Designing a minibinder against a DUF4440 protein

The target is a DUF4440 domain-containing protein from Bacillota, possibly just one domain of it.

Target sequence: MKEKILTLEKNLYKLEYISNKEWLEKIIDNNFSECGKSGYLFYKKDTIESLLECTEDRPIKIYNYEYKKIDEKTYLVHYITKSQDKIYYRTSIWINNLELKLLYHQATEFHEKIDLIEY

Starting binder, 91 residues: MTPAEREALHELVRRLARRFGASGIIPEPSDEVIDQMIAAFDDVAAEGLDAASGDDRVVDRLLEILRRRLPEEQYEEAARAVAVMGDRAQF

Computed backbone of the complex, before any changes:
């Protein structure tokens, strides 16, 4: 499960996957919400429409990936992404009822100095 | 940038700004503010940056240009829209 969720998180930064509406509809829960680096809330429809507007791969690497099963069907992950001048601490919640689906994502600008370990 | 790519960028900016407003993510920017945003995206592209990327450098440059051109209230309209457009590039 740890590696499966890491692969799904990586794929959400790849044009091949985020240009596929059917895949996005499959892996994103109907009750999905996120608060991105802008500080605004997006829901499933908003997020899918925004991802479908992407035209290039996003050169985003996942650092310091952490994984925790918090109950029978629920998984909490954390990781760090880096842009040129900023790093973001990210939190995702995945729910595995009948299928594994992304329920929540949070991105927050990270101000601590930390060693980045690429996953 | 080809004329076709420039026109696609203009259409993308208009579509996203109006859609985010209609969905309630942000207050919808005025048509005047959207036109000024389009002009700023053109200038960022002319500087050799990938204006469609939503990269933090692109967002910061757009905001710098718009801050110089717009009165405070219109700048705040534009800044909200540019910020949420940047989110689409990073998840």
């Amino acid at each position: 499960m740890k590696e499966k969720i890491l692969t799904l998180e990586k794929n959400l930064y790849k044009l091949e996957y985020i240009s596929n509406k059917e895949w996005l509809e499959k892996i994103i829960d109907n009750n999905f919400s996120e608060c991105g680096k802008s500080g605004y809330l997006f829901y499933k429809k908003d997020t899918i429409e925004s991802l479908l507007e992407c035209t290039e791969d996003r050169p985003i690497k996942i650092y310091n990936y952490e994984y925790k099963k918090i109950d029978e069907k629920t998984y909490l992950v954390h990781y760090i992404t880096k842009s040129q001048d900023k790093i973001y601490y990210r939190t995702s919640i995945w729910i595995n009822n009948l299928e594994l689906k992304l329920l929540y994502h949070q991105a927050t600008e990270f101000h601590e100095k930390i060693d980045l370990i690429e996953y | 940038m080809t004329p076709a790519e420039r026109e696609a960028l203009h259409e993308l900016v208009r579509r996203l700004a109006r859609r985010f407003g209609a969905s309630g993510i942000i207050p919808e920017p005025s048509d005047e503010v959207i036109d000024q945003m389009i002009a700023a995206f053109d200038d960022v592209a002319a500087e050799g940056l990938d204006a469609a990327s939503g990269d933090d450098r692109v967002v910061d440059r757009l905001l710098e240009i718009l801050r110089r051109r717009l009165p405070e209230e219109q700048y705040e309209e534009a800044a909200r829209a540019v910020a949420v457009m940047g989110d689409r590039a990073q998840f």

The site spans target strands bearing E34, Y40, F42, K86 and Y88, a helical stretch from D46 to E53, and loops bearing K37, S38 and Q84. Every structure and outcome here is computed, not measured.

1. Problem: In a word or two, what is the predicted binding consequence of Q to R at position 36 with A to L at position 39? Solution: Improvement. These binder positions, in helix 2, have no steady target contact before or after. Binder A83 newly rests against target S38, but the contacts do not really explain the gain. Both swaps carry forward.

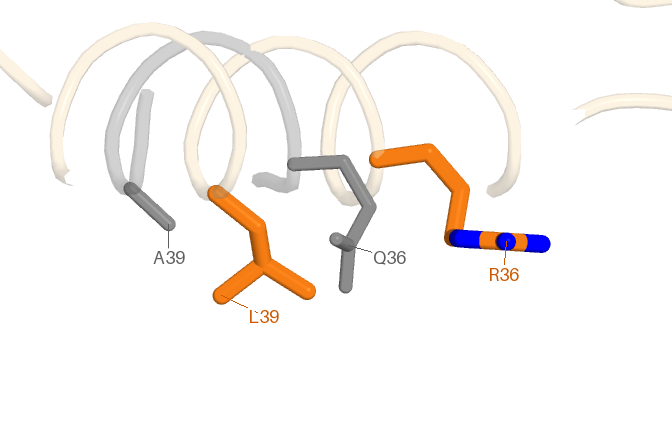
Q to R at position 36 and A to L at position 39, with old side chains gray and new ones orange; target residues, blue in other close-ups, are too distant to draw. Each close-up shows one of several predicted models, with close polar atoms joined by dashes; some don't hold up in repeat predictions, and the text doesn't count them.

2. Problem: Is R to S at position 19 with V to H at position 84 a predicted improvement over the best design so far? Solution: No, a large step backward. Binder R19, in helix 1, forms a salt bridge with target E49, while V84, in helix 4, lies against target Y40 and F42. The variant cannot be placed reliably. Losing the charge, putting a polar ring against the aromatics, or both could be responsible.

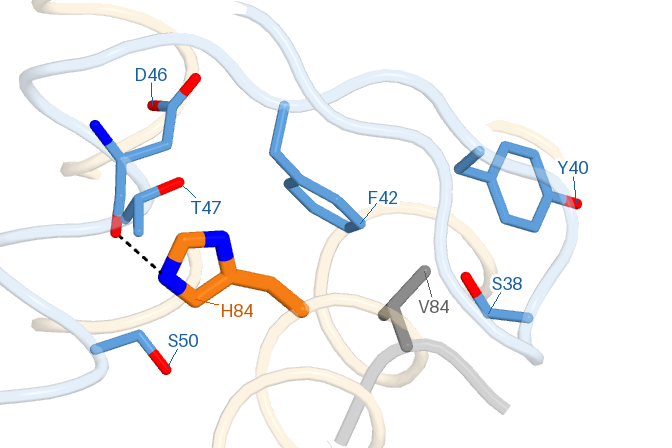
V to H at position 84, with target Y40, F42 and D46.

3. Problem: Is I to T at position 25 predicted to gain or lose affinity? Solution: It loses a great deal. Binder loop residue I25 nestles against target Y40, F42 and D46, and with threonine no dependable binding arrangement emerges. A smaller, more polar side chain probably covers this aromatic patch poorly.

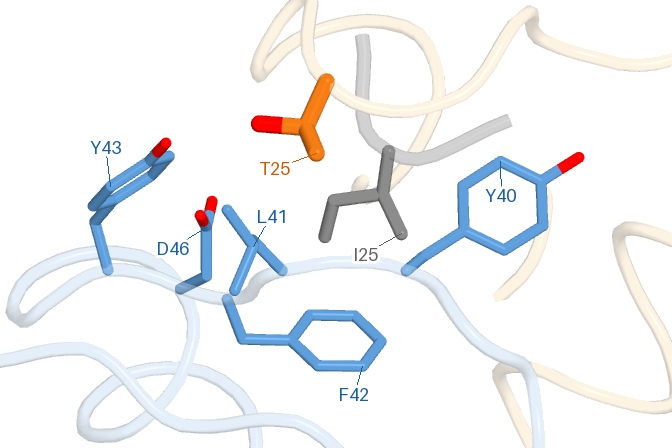
I to T at position 25, with target Y40, F42 and D46.

4. Problem: What is the modelled binding outcome of R to M at position 80? Solution: A reduction. Binder R80, in helix 4, leans on target Y40, and the variant's placement is uncertain. Methionine keeps a long chain but lacks the flat, charged tip that may suit a tyrosine ring.

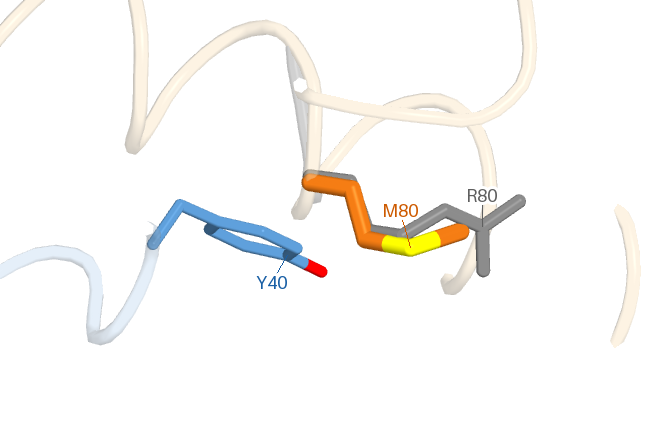
R to M at position 80, with target Y40.

5. Problem: Is V to W at position 59 with Q to E at position 90 worth making? Solution: Probably not; binding is predicted to fall sharply. Binder V59, in helix 3, has no steady target contact. Binder loop residue Q90 touches target K37 and makes a backbone hydrogen bond with target R90. The variant finds no reliable pose. Tryptophan might crowd the binder's fold, but neither swap is tested alone.

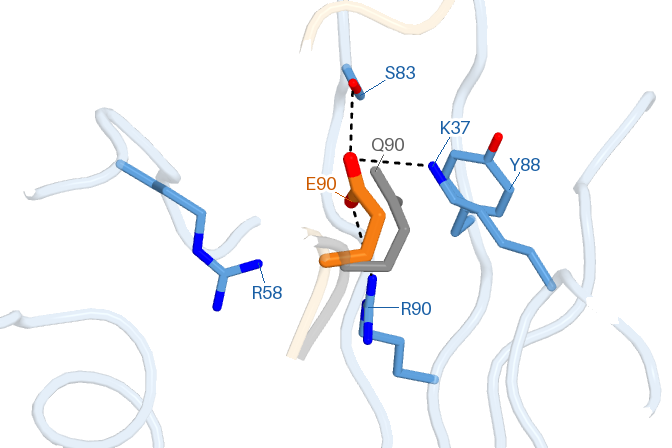
Q to E at position 90, with target K37, R58 and R90.

6. Problem: Briefly, what is the predicted binding consequence of I to T at position 25 with D to Y at position 87? Solution: Steep decline. Binder D87, in helix 4, hydrogen-bonds to the backbone of target K37 and S38 and to the S38 side chain, a pocket suited to a small carboxylate. The variant has no trustworthy placement. Since T25 alone does comparable damage, this says little about tyrosine.

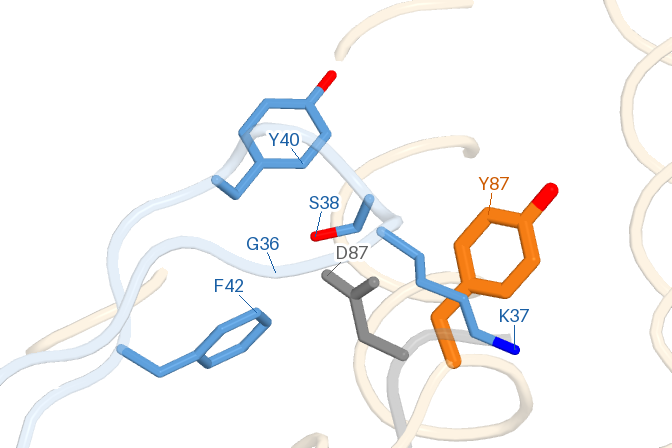
D to Y at position 87, with target G36, K37 and S38.

7. Problem: Is L to Q at position 16 with F to R at position 91 a predicted improvement over the best design so far? Solution: Yes, a large one. In binder helix 1, L16 has no steady contact, whereas Q16 hydrogen-bonds to target E53. At the binder's end, F91 lies against target L12, L51, L102 and H105; R91 keeps H105 and forms a salt bridge with target E34. Binder R19 also gains bonds to target S50 and E53. Polar partners for the target's glutamates plausibly help, though the credit cannot be divided. Both swaps carry forward.

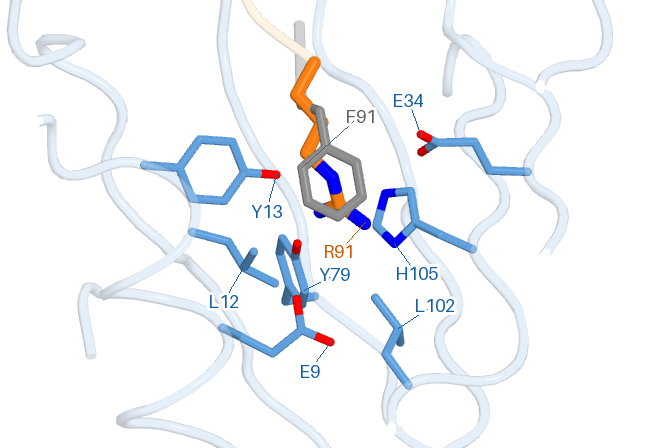
F to R at position 91, with target L12, E34, L102 and H105.

8. Problem: Is I to T at position 25 with D to Q at position 56 predicted to gain or lose affinity? Solution: It loses heavily. Binder D56, in helix 3, forms a salt bridge with target K37 and hydrogen-bonds to S83 and Y88. Neutral glutamine cannot keep that bridge, and the variant has no convincing pose. Again, T25 could account for the loss by itself.

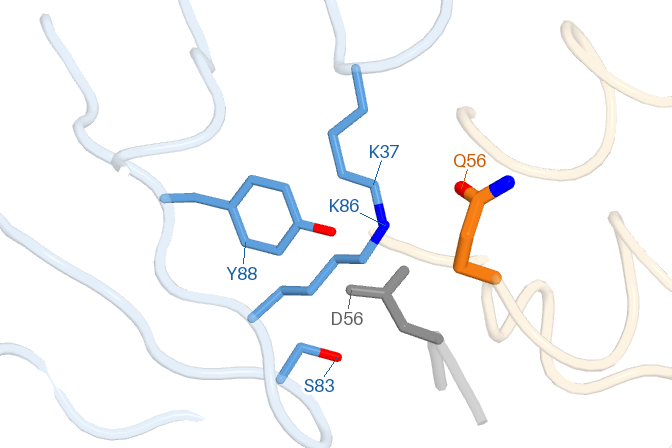
D to Q at position 56, with target K37, S83, K86 and Y88.

9. Problem: What is the modelled binding outcome of G to D at position 54? Solution: A large reduction. Binder loop residue G54 makes a backbone hydrogen bond with target K37, whereas aspartate only grazes target K37 and R58. Neighboring binder D56 loses some of its hold on target S83. Another negative charge beside binder D55 and D56 may unsettle the loop.

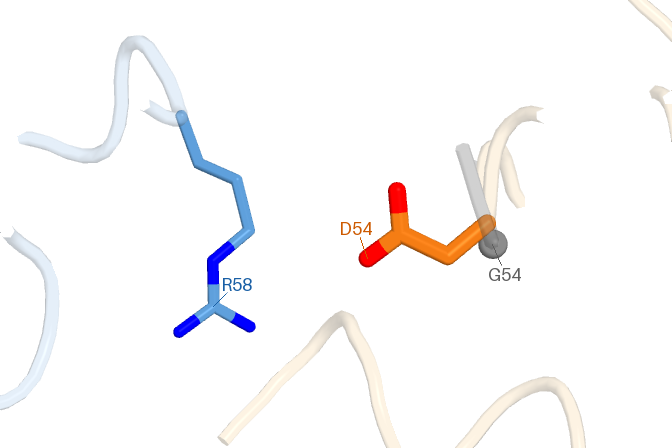
G to D at position 54, with target R58.

10. Problem: Is G to L at position 54 worth making? Solution: Probably, yes; a gain in binding is predicted. Leucine has no steady target contact and also gives up the bond to target K37, so losing that bond is unlikely to explain aspartate's result alone. Binder D55 now hydrogen-bonds to target Q84, and binder D60 forms a salt bridge with target K86. The benefit may come from reshaping the loop. This swap carries forward.

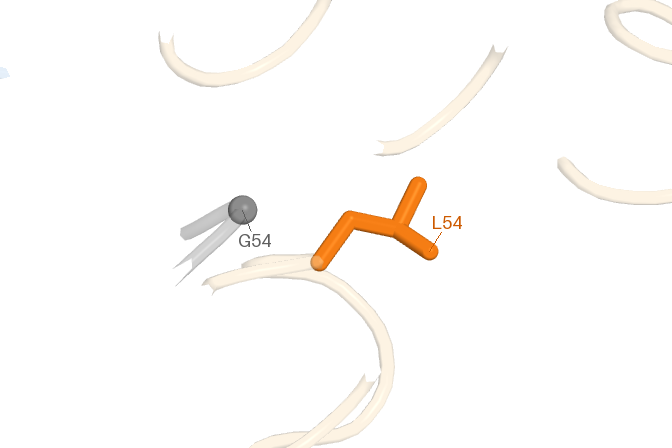
G to L at position 54, with no target residue near enough to draw.

11. Problem: Briefly, what is the predicted binding consequence of I to V at position 26 with R to Y at position 88? Solution: Steep decline. Valine, in a binder loop, keeps isoleucine's contact with target Y40. In helix 4, binder R88 forms a salt bridge with target E34 and a hydrogen bond with T47. Tyrosine hydrogen-bonds to both and adds packing, but is uncharged. The missing bridge is a plausible cause, though the shorter valine may contribute.

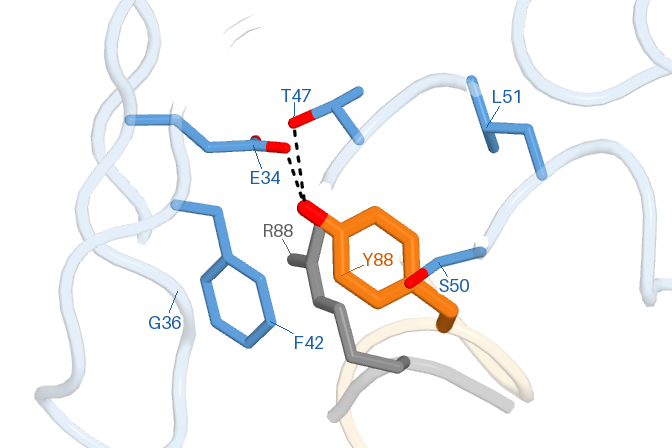
R to Y at position 88, with target E34, F42, T47 and S50.

12. Problem: Is D to Q at position 56 with A to T at position 83 a predicted improvement over the best design so far? Solution: No, a large step backward. Binder D56's salt bridge to target K37 and hydrogen bonds to S83, Q84 and Y88 give way to glancing contacts. In helix 4, binder T83 sits more firmly against target S38 than alanine does. Losing the aspartate's network seems the likelier cause, but it is not isolated.

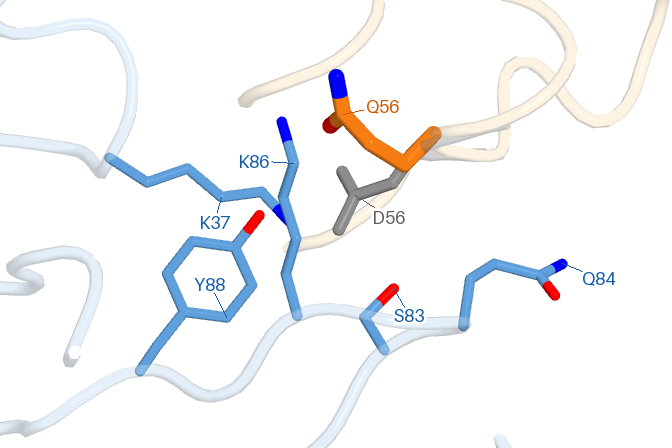
D to Q at position 56, with target K37, S83, Q84, K86 and Y88.

13. Problem: Is I to M at position 25 predicted to gain or lose affinity? Solution: It loses affinity. Methionine touches target F42 and D46 just as isoleucine does, so these contacts do not explain the drop. Taken with threonine's result, it suggests that the position favors isoleucine's branched shape as well as its hydrophobicity.

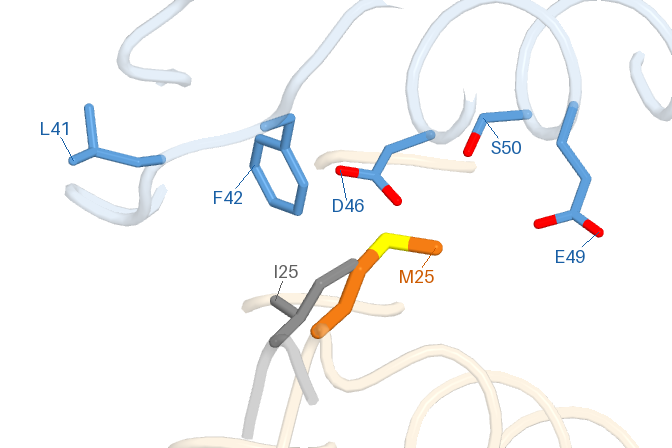
I to M at position 25, with target F42 and D46.

14. Problem: What is the modelled binding outcome of A to V at position 17 with D to R at position 87? Solution: A large reduction. Binder position 17, in helix 1, has no steady target contact either way. The binder shifts, and R87 pairs with target E56, leaving the K37 and S38 backbone that D87 holds. A long, positive side chain probably cannot use that pocket, although valine's share is unknown.

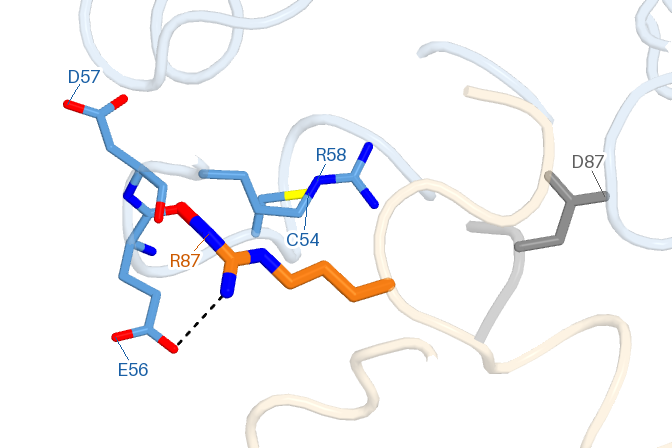
D to R at position 87, with the old binder laid onto the new pose and target C54, E56, D57 and R58.

15. Problem: Is R to D at position 19 with Q to N at position 90 worth making? Solution: Probably not; binding is predicted to fall sharply. Binder R19 hydrogen-bonds to target S50 and forms a salt bridge with E53, whereas D19 puts a like charge near E53. Binder Q16 also loses that partner. Asparagine at binder position 90 keeps glutamine's backbone bond to target K37, making the charge reversal the likelier cause.

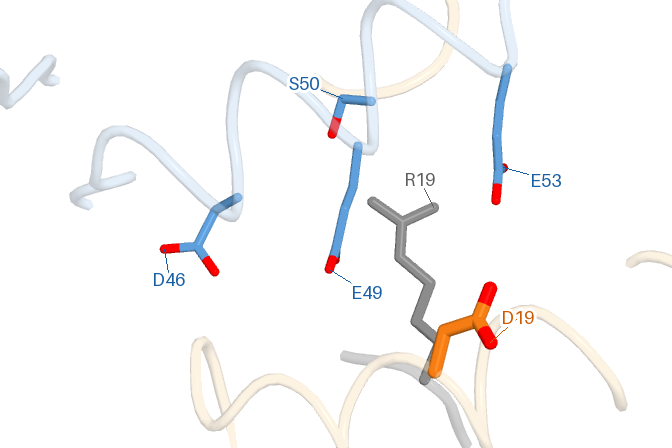
R to D at position 19, with target E49, S50 and E53.

16. Problem: Briefly, what is the predicted binding consequence of I to L at position 25 with V to R at position 84? Solution: Steep decline. Binder I25 rests on target F42 and D46, and V84 on Y40 and F42; the variant cannot be docked with confidence. Leucine moves the branch point and arginine adds bulk and charge, so either could spoil the fit.

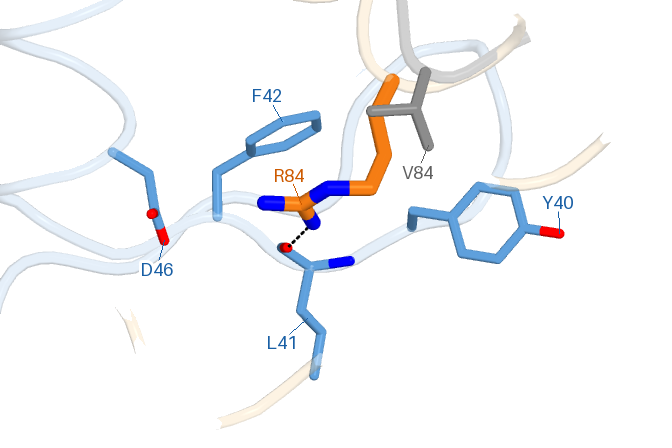
V to R at position 84, with target Y40, F42 and D46.

The best design overall is variant 10, which carries Q16, R36, L39, L54 and R91. Its interface is modelled with confidence, and its predicted binding is far better than that of the starting design.

Final sequence: MTPAEREALHELVRRQARRFGASGIIPEPSDEVIDRMILAFDDVAAEGLDAASLDDRVVDRLLEILRRRLPEEQYEEAARAVAVMGDRAQR

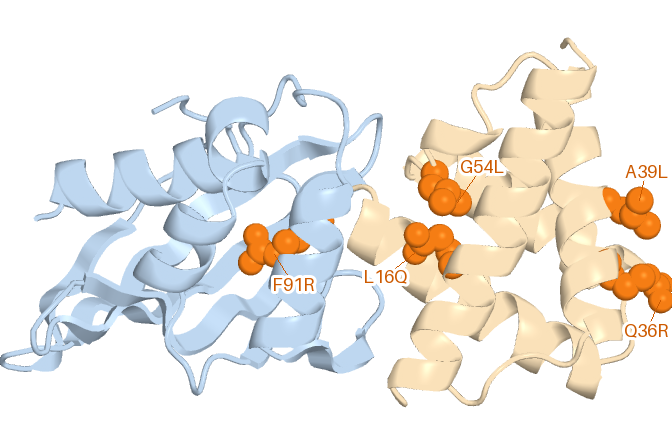
The final complex, with the target pale blue, the binder pale orange and side chains that differ from the start as orange spheres.

The predictions favor a close hydrophobic fit over target Y40 and F42, supplied by binder I25, I26 and V84, with R80 leaning on Y40. The clearest evidence is for keeping I25 and R80, where single swaps lower predicted binding.

Around that patch, they favor matched charges and hydrogen bonds: binder D56 for target K37, S83 and Y88; D60 for K86; D87 for the K37 and S38 backbone; R88 and R91 for E34; and Q16 and R19 for E53. This support comes from modelled contacts and paired swaps, so individual contributions are less certain. Binder position 54 favors leucine over glycine, apparently indirectly.

The predictions argue against threonine or methionine at binder position 25 and aspartate at 54. More tentatively, they disfavor large polar residues at 84, bulky ones at 87, and losing the charge at 19, 56 or 88.